Researcher: The target is a bacterial DUF302 domain-containing protein, with this sequence: MDLQTPYAFGKTVQSSFEETETKVRKELLQEGFGILTEIDVSRKFKEKLDRNFRKYVILGACNPAMAWEAFARELNIGTLLPCNVVVYETDDGSTAVMIMDPVAALALIGNPEISQLAGKVREKMERVLSVL

The starting minibinder is: GPTVVDLLDLLVEILDILKDEDFDNDEVFEKLQKIKDILQDEDFDHEGQEQNLEFMKNKIEKIIEEHDNLSEEVKEIMEEIIEKLKELI

Here is the predicted structure of the unmutated complex.
């Protein structure tokens, strides 16, 4: 099932959280996106607040060549990067994958070269989702 | 040469096999042997992939912890893979 917000897009899949996260990492890497940062949100809430939260991970995905181009054009773009991909378990036991929409988010910069780059990133992310 | 994409693909296959309570230990072992072969390949390209290698190590550790029906042969190769991953991280 395809999901969309003004700032993100993705889908749900029937695979487990663990299988889905592994496949997401594989497919991101296939498109040139390594993982620079990761936040295990469920673990953090348990550690900081002693509260149970659904399985939820935030992955900071980065394609180094595209990031280099972005920083060359807008040094402050680091406040909006890396491109976050989230994976979380839904209430019915399926798994959601949601990706920050770089076209929507980076449009605020007002730079056509950044907007063009954002379009290329979005195309890669759409391919990632298509094979999940 | 082989890459971390190949390793992650094999891990997806292993996780899929492990969904069945009656999974075939020989099938899991076969996939693990392929992982081990990649990790020992001198052409293995893992530059910049420390986060994904760490993820793989942690996932394999969790599999050992959560499955009490792994054969001794499967557990042994999983431990070897864990040690090799530690060296690369």

Modeller: All the structures and binding outcomes here come from computation, not measurement.

Researcher: If the first trial puts Asp16Lys + Lys19Glu into the binder's first helix, what do you anticipate for binding?

Modeller: A predicted improvement. Binder Asp16 sits near a like charge, target Glu19, whereas Lys16 packs against that glutamate and forms a salt bridge. Binder position 19 gives up its own bridge to the same glutamate and now carries a like charge beside it, but gains a hydrogen bond to target Ser16. The exchange seems favorable as a whole, and this variant becomes the incumbent, the best design so far.

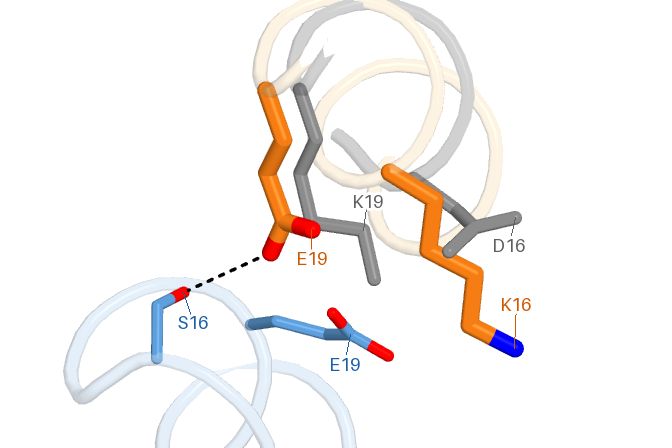
Lys19Glu and Asp16Lys beside target Ser16 and Glu19, with old side chains gray, new ones orange and target residues blue. Each close-up shows one of several predicted models, with close polar atoms joined by dashes; the text counts only contacts that most of the models share.

Researcher: Is Leu11Lys + Gln49Val an upgrade or a downgrade?

Modeller: A large predicted downgrade. In the incumbent, Leu11 of the first helix rests on target Thr22, and Gln49, in a loop, on target Leu29. The variant has no reliable bound structure. Burying a charge where leucine sits could be costly, though the valine may contribute.

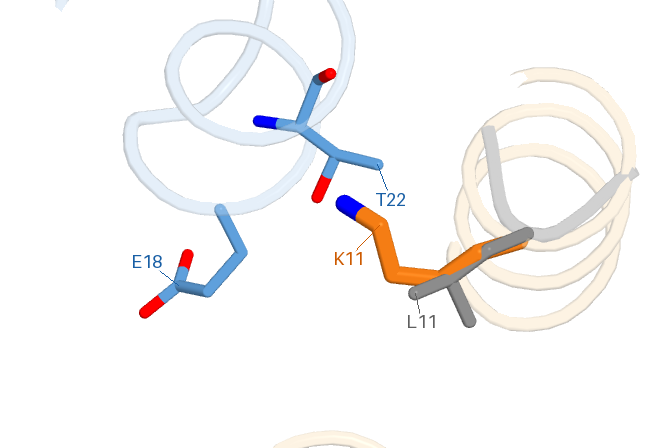
Leu11Lys, overlaid on the incumbent's pose, near target Glu18 and Thr22.

Researcher: Does Leu11Lys + Phe55Leu help or hurt?

Modeller: It is predicted to hurt badly. Phe55, in the binder's third helix, lies across target Glu21, Thr22 and Arg25, and leucine offers less surface. Again the model cannot place the binder with confidence. The shared Lys11 is a suspect in both trials, but it never appears alone.

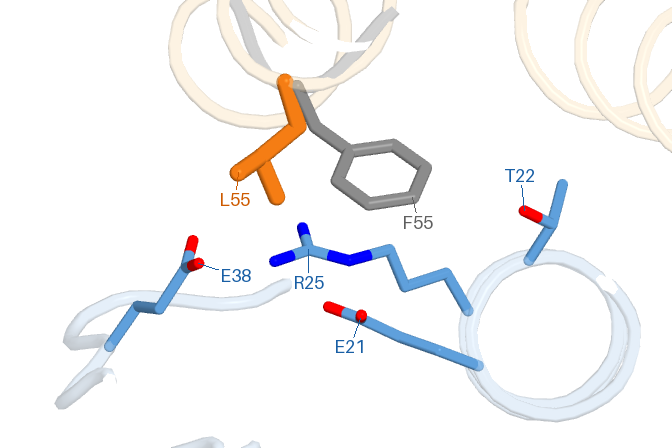
Phe55Leu, overlaid on the incumbent's pose, near target Glu21, Thr22, Arg25 and Glu38.

Researcher: Is Leu8Glu + Lys16Arg better than the incumbent, worse, or the same?

Modeller: Much worse, by prediction, with no dependable pose. Binder Leu8, in the first helix, packs against target Arg25 and Lys26. Glutamate might seem to suit them, but their long side chains also offer nonpolar surface for leucine to cover. Since arginine keeps the positive charge at binder position 16, I suspect the lost leucine more.

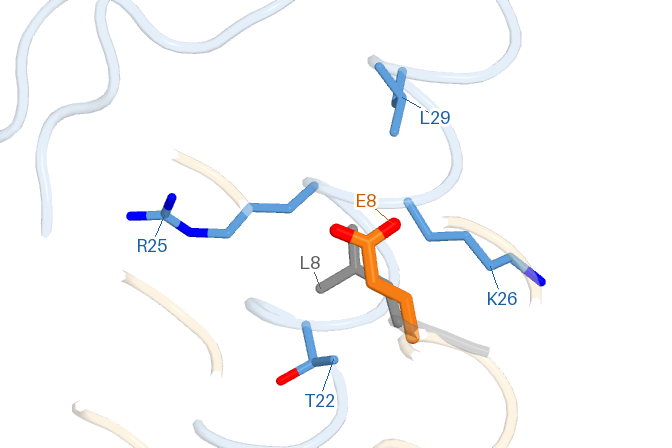
Leu8Glu among target Thr22, Arg25, Lys26 and Leu29.

Researcher: What would you expect from Val12Ala + Phe55Tyr?

Modeller: An improvement in predicted binding. Binder Tyr55 keeps the ring's contacts and adds hydrogen bonds to target Thr22, including its backbone. In the first helix, Val12 touches target Thr22 and Lys23, while Ala12 touches only Thr22, which binder Leu8 now reaches too. Binder Lys16 loses its salt bridge, and binder Gln51 its hydrogen bond to the backbone of target Leu36. A closer fit around Thr22 may outweigh those losses. Both replacements join the incumbent.

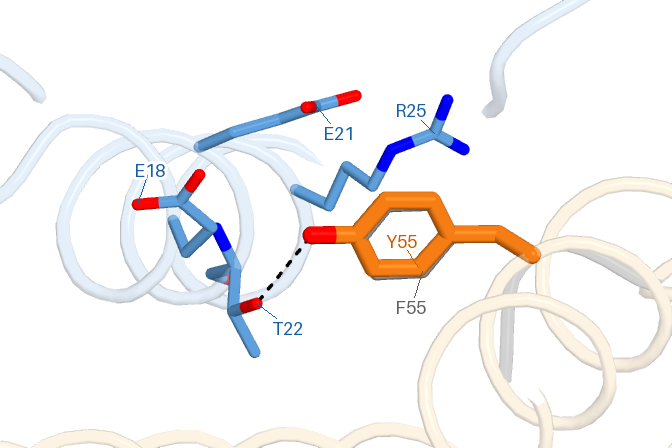
Phe55Tyr beside target Glu18, Glu21, Thr22 and Arg25.

Researcher: Upgrade or downgrade for Lys16Asp + Tyr55Ile?

Modeller: A steep downgrade in the prediction, which settles on no convincing complex. Isoleucine lacks both the ring and the hydroxyl that binder Tyr55 presents to target Thr22. Aspartate also returns a negative charge to the neighborhood of target Glu19, where Lys16 packs. Either could be responsible.

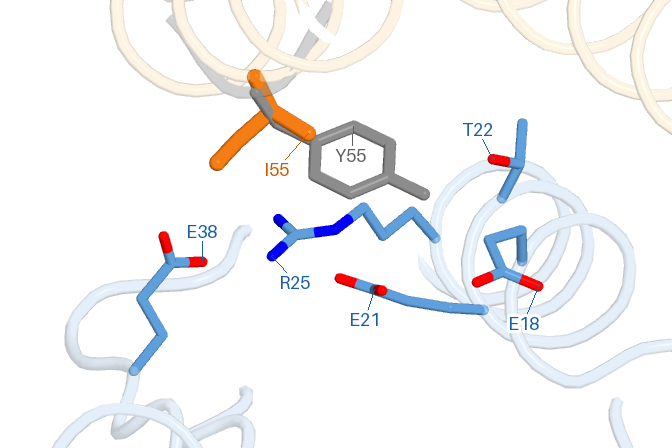
Tyr55Ile near target Glu18, Glu21, Thr22, Arg25 and Glu38.

Researcher: Would Asp9Lys + Lys16Ile hurt or help?

Modeller: It is expected to hurt greatly. Asp9, in the binder's first helix, forms a salt bridge with target Lys26, so lysine would turn attraction into repulsion. Isoleucine meanwhile removes the positive charge near target Glu19. That reasoning rests on the incumbent's contacts, because the variant's placement is uncertain.

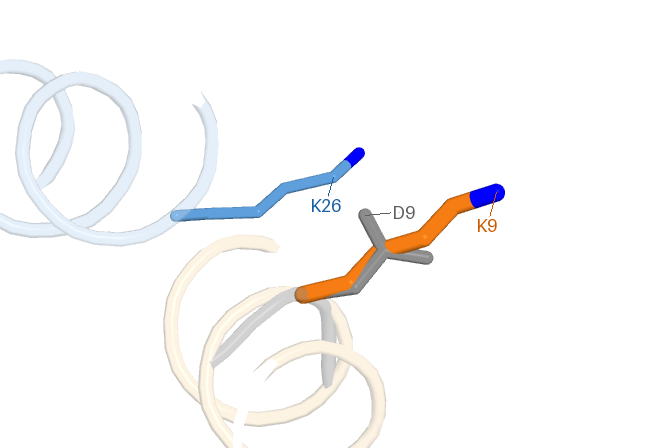
Asp9Lys, overlaid on the incumbent's pose, beside target Lys26.

Researcher: How does Ala12Asn + Asn52Asp compare with the incumbent?

Modeller: It is predicted to be far worse. In the third helix, binder Asn52 trades its hydrogen bond to target Arg25 for a salt bridge as Asp52, and Asn12 still touches target Thr22. However, binder Leu8 loses contact with Thr22, and binder Leu15 with target Glu19. Asparagine may disturb the packing, though these changes hardly explain so large a drop.

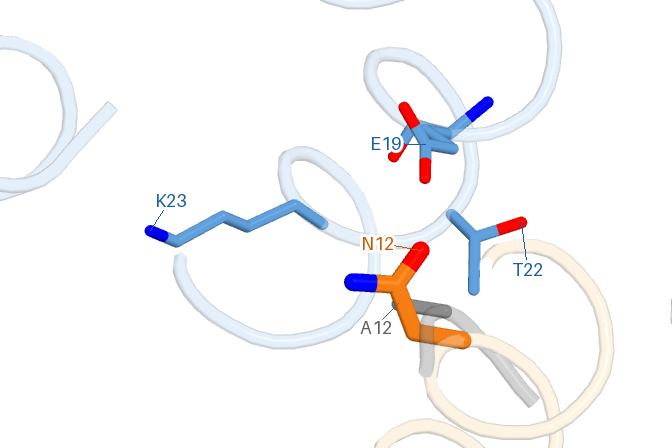
Ala12Asn near target Glu19, Thr22 and Lys23.

Researcher: What do you anticipate for Leu8Met + Glu19Val?

Modeller: A predicted decline. Binder Met8 keeps target Arg25 and Lys26 but misses Thr22. Valine at binder position 19 removes a charge repulsion, yet cannot hydrogen-bond through its side chain to target Ser16 and only grazes it. Binder Asn52 also loses its bond to Arg25. Those small losses seem to outweigh the relief.

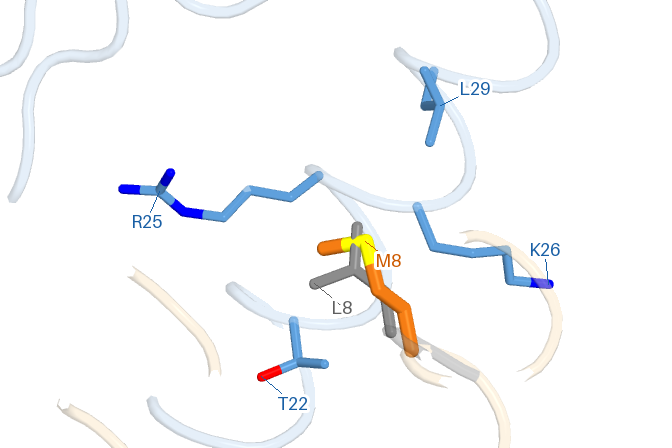
Leu8Met among target Thr22, Arg25, Lys26 and Leu29.

Researcher: Is Leu15Phe + Asn58Arg an upgrade or a downgrade?

Modeller: A predicted upgrade. In the first helix, binder Phe15 covers target Glu18 and Glu19 as leucine does, with a broader face. In the third, Asn58 has no consistent partner, while Arg58 reaches target Glu38 for a salt bridge, despite the nearby positive charge of target Arg25. Binder Glu19 adds packing and a backbone hydrogen bond at target Ser16, and binder Gln51 regains its bond to target Leu36. The credit cannot be divided, and the incumbent takes both replacements.

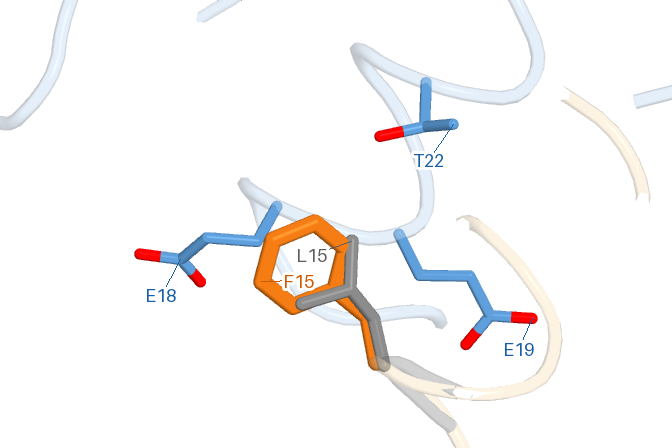
Leu15Phe beside target Glu18, Glu19 and Thr22.

Researcher: Does Val4Leu + Tyr55Glu help or hurt binding?

Modeller: It hurts severely in the prediction, leaving no trustworthy pose. Val4, early in the binder's first helix, touches target Leu29, and leucine at least stays nonpolar. Glutamate is the more drastic change, removing the ring over target Thr22 and putting negative charge near target Glu21, so it is the likelier cause.

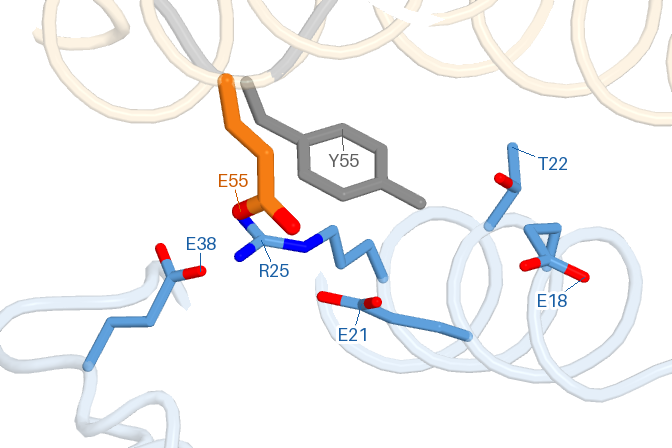
Tyr55Glu, overlaid on the incumbent's pose, near target Glu18, Glu21, Thr22, Arg25 and Glu38.

Researcher: Is Ala12Leu + Tyr55Asp better, worse or the same?

Modeller: Far worse, as modelled. Binder Asp55 forms a salt bridge with target Arg25, but loses Thr22 and sits near the like charges of target Glu21 and Glu38. Binder Lys59 gains a bridge to Glu21, though it also nears Arg25. Leu12 spreads onto target Glu19 and Lys23, while binder Lys16 leaves that glutamate and the hydrogen bonds to target Ser16 disappear. The new bridges apparently cannot make up for these losses.

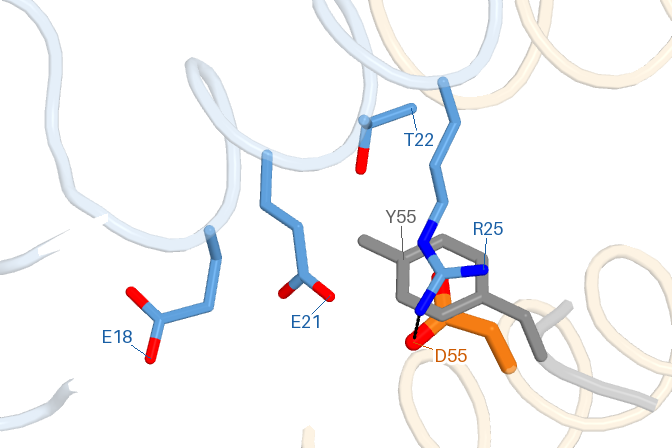
Tyr55Asp beside target Glu18, Glu21, Thr22 and Arg25.

Researcher: And what would you expect from Ala12Leu + Gln49Asn?

Modeller: A decline in predicted binding. Binder Asn49 keeps the contact with target Leu29. Leu12 again touches target Glu19, Thr22 and Lys23, and again the bonds to target Ser16 vanish. Binder Phe15 also loses target Glu19. The repetition suggests that leucine wedges this end of the helix away, and the milder decline suggests that Tyr55Asp adds to the damage in the previous trial.

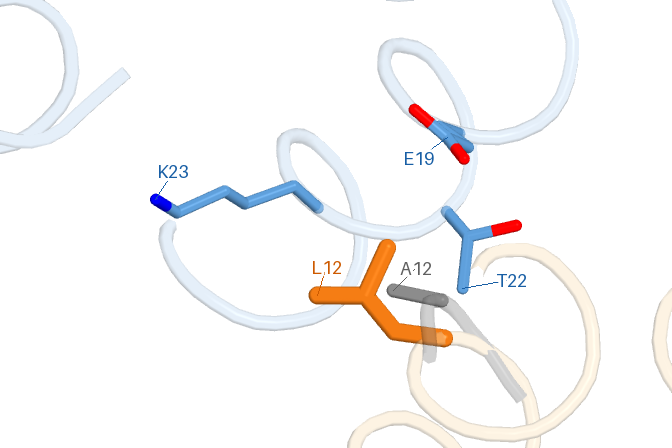
Ala12Leu near target Glu19, Thr22 and Lys23.

Researcher: Upgrade or downgrade for Leu8Ser + Asp9Ser?

Modeller: A major predicted downgrade. Binder Ser8 touches only target Lys26, giving up Thr22 and Arg25, and Ser9 offers Lys26 a hydrogen bond in place of a salt bridge. Binder Gln51 and Asn52 lose their hydrogen bonds too. New contacts from binder Ala12 to target Lys23 and binder Lys59 to target Glu21 seem poor compensation.

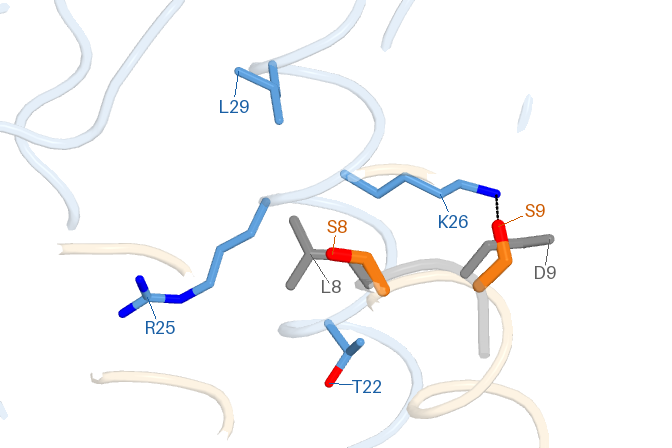
Leu8Ser and Asp9Ser near target Thr22, Arg25, Lys26 and Leu29.

Researcher: Would Asp9Asn + Ala12Lys help or hurt?

Modeller: The prediction is that it hurts a great deal, and no bound arrangement is convincing. Asparagine removes the charge that pairs with target Lys26. Lysine puts a long, positive side chain where alanine meets target Thr22, close to target Lys23. Both crowding and lost attraction are plausible.

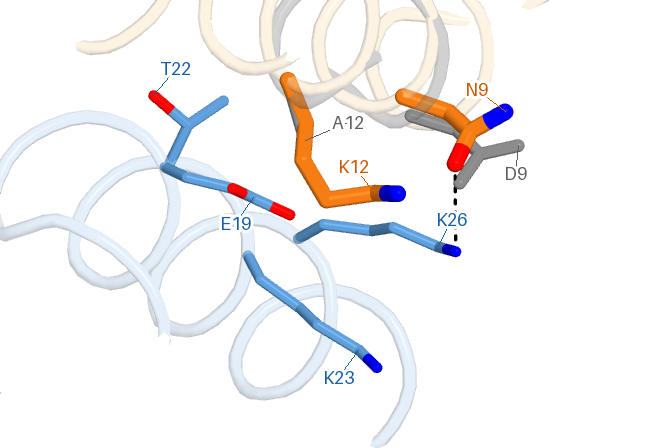
Ala12Lys and Asp9Asn near target Glu19, Thr22, Lys23 and Lys26.

Researcher: Is Asp9Trp + Ala12Trp better or worse than the incumbent?

Modeller: Much worse in predicted binding. Binder Trp9 lies against target Lys26 without the salt bridge, and Trp12 spans target Glu19, Thr22 and Lys23. Binder Glu19 loses its packing and backbone bond at target Ser16, and binder Gln51 its bond to target Leu36. As with leucine, bulk at position 12 seems to gain local contact at the expense of the edges.

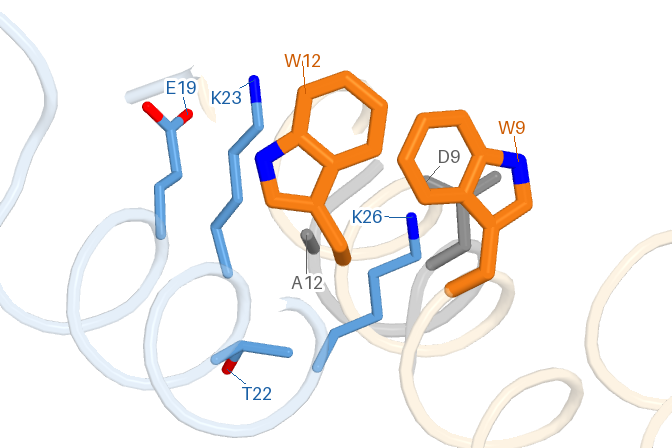
Ala12Trp and Asp9Trp near target Glu19, Thr22, Lys23 and Lys26.

Researcher: What outcome do you anticipate for Leu8Trp + Ala12Thr?

Modeller: A sharp predicted decline, without a credible pose. Binder Leu8 and Ala12 both meet target Thr22, and enlarging them together may overfill that space. Threonine is about the size of the starting valine, so I lean toward tryptophan as the cause.

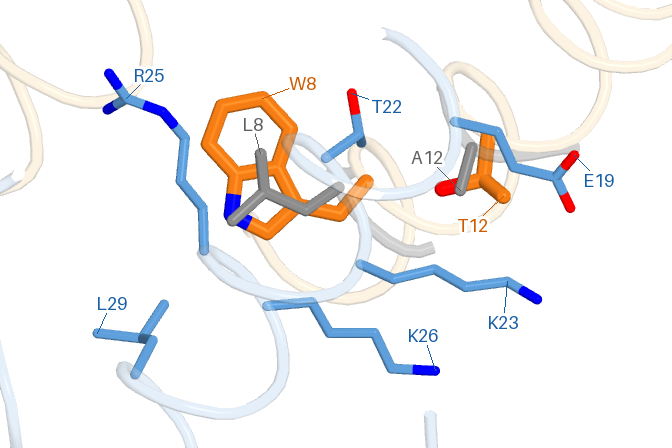
Leu8Trp and Ala12Thr near target Glu19, Thr22, Lys23, Arg25, Lys26 and Leu29.

Researcher: Which design is best overall?

Modeller: The incumbent carrying Val12Ala + Leu15Phe + Asp16Lys + Lys19Glu + Phe55Tyr + Asn58Arg. It is predicted to bind far better than the start, with a confidently modelled interface. Its sequence is: GPTVVDLLDLLAEIFKILEDEDFDNDEVFEKLQKIKDILQDEDFDHEGQEQNLEYMKRKIEKIIEEHDNLSEEVKEIMEEIIEKLKELI

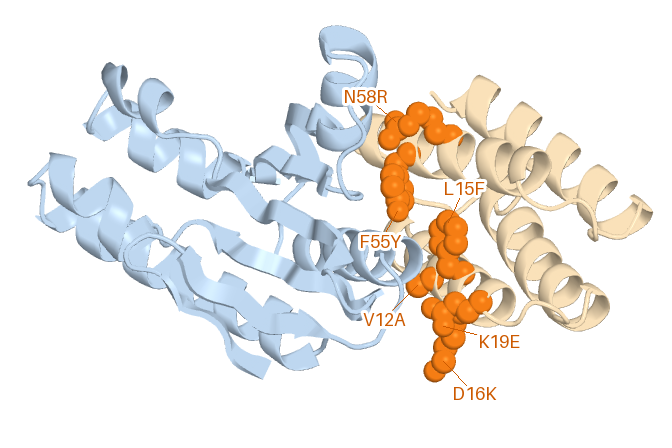
The final complex, with the target pale blue, the binder pale orange and side chains that differ from the start as orange spheres.

Researcher: What does this target want from a binder?

Modeller: The predictions favor close packing around target Thr22, with leucines at binder positions 8 and 11, a small residue at 12, and an aromatic ring at 55, where tyrosine adds a hydrogen bond. Binder Phe15 covers target Glu18 and Glu19, while Val4, Val5 and Gln49 cover target Leu29.

Around that center, they favor matched polar partners: binder Asp9 for target Lys26, Lys16 near target Glu19, Glu19 for target Ser16, and Arg58 for target Glu38. Binder Asn52 and Gln51 supply hydrogen bonds to target Arg25 and the Leu36 backbone.

Since replacements come in pairs, individual preferences remain inferences. Still, the predictions argue against charge at binder positions 8 and 11, bulk at 12, and losing the acid at 9 or the ring at 55, even when a new salt bridge is on offer.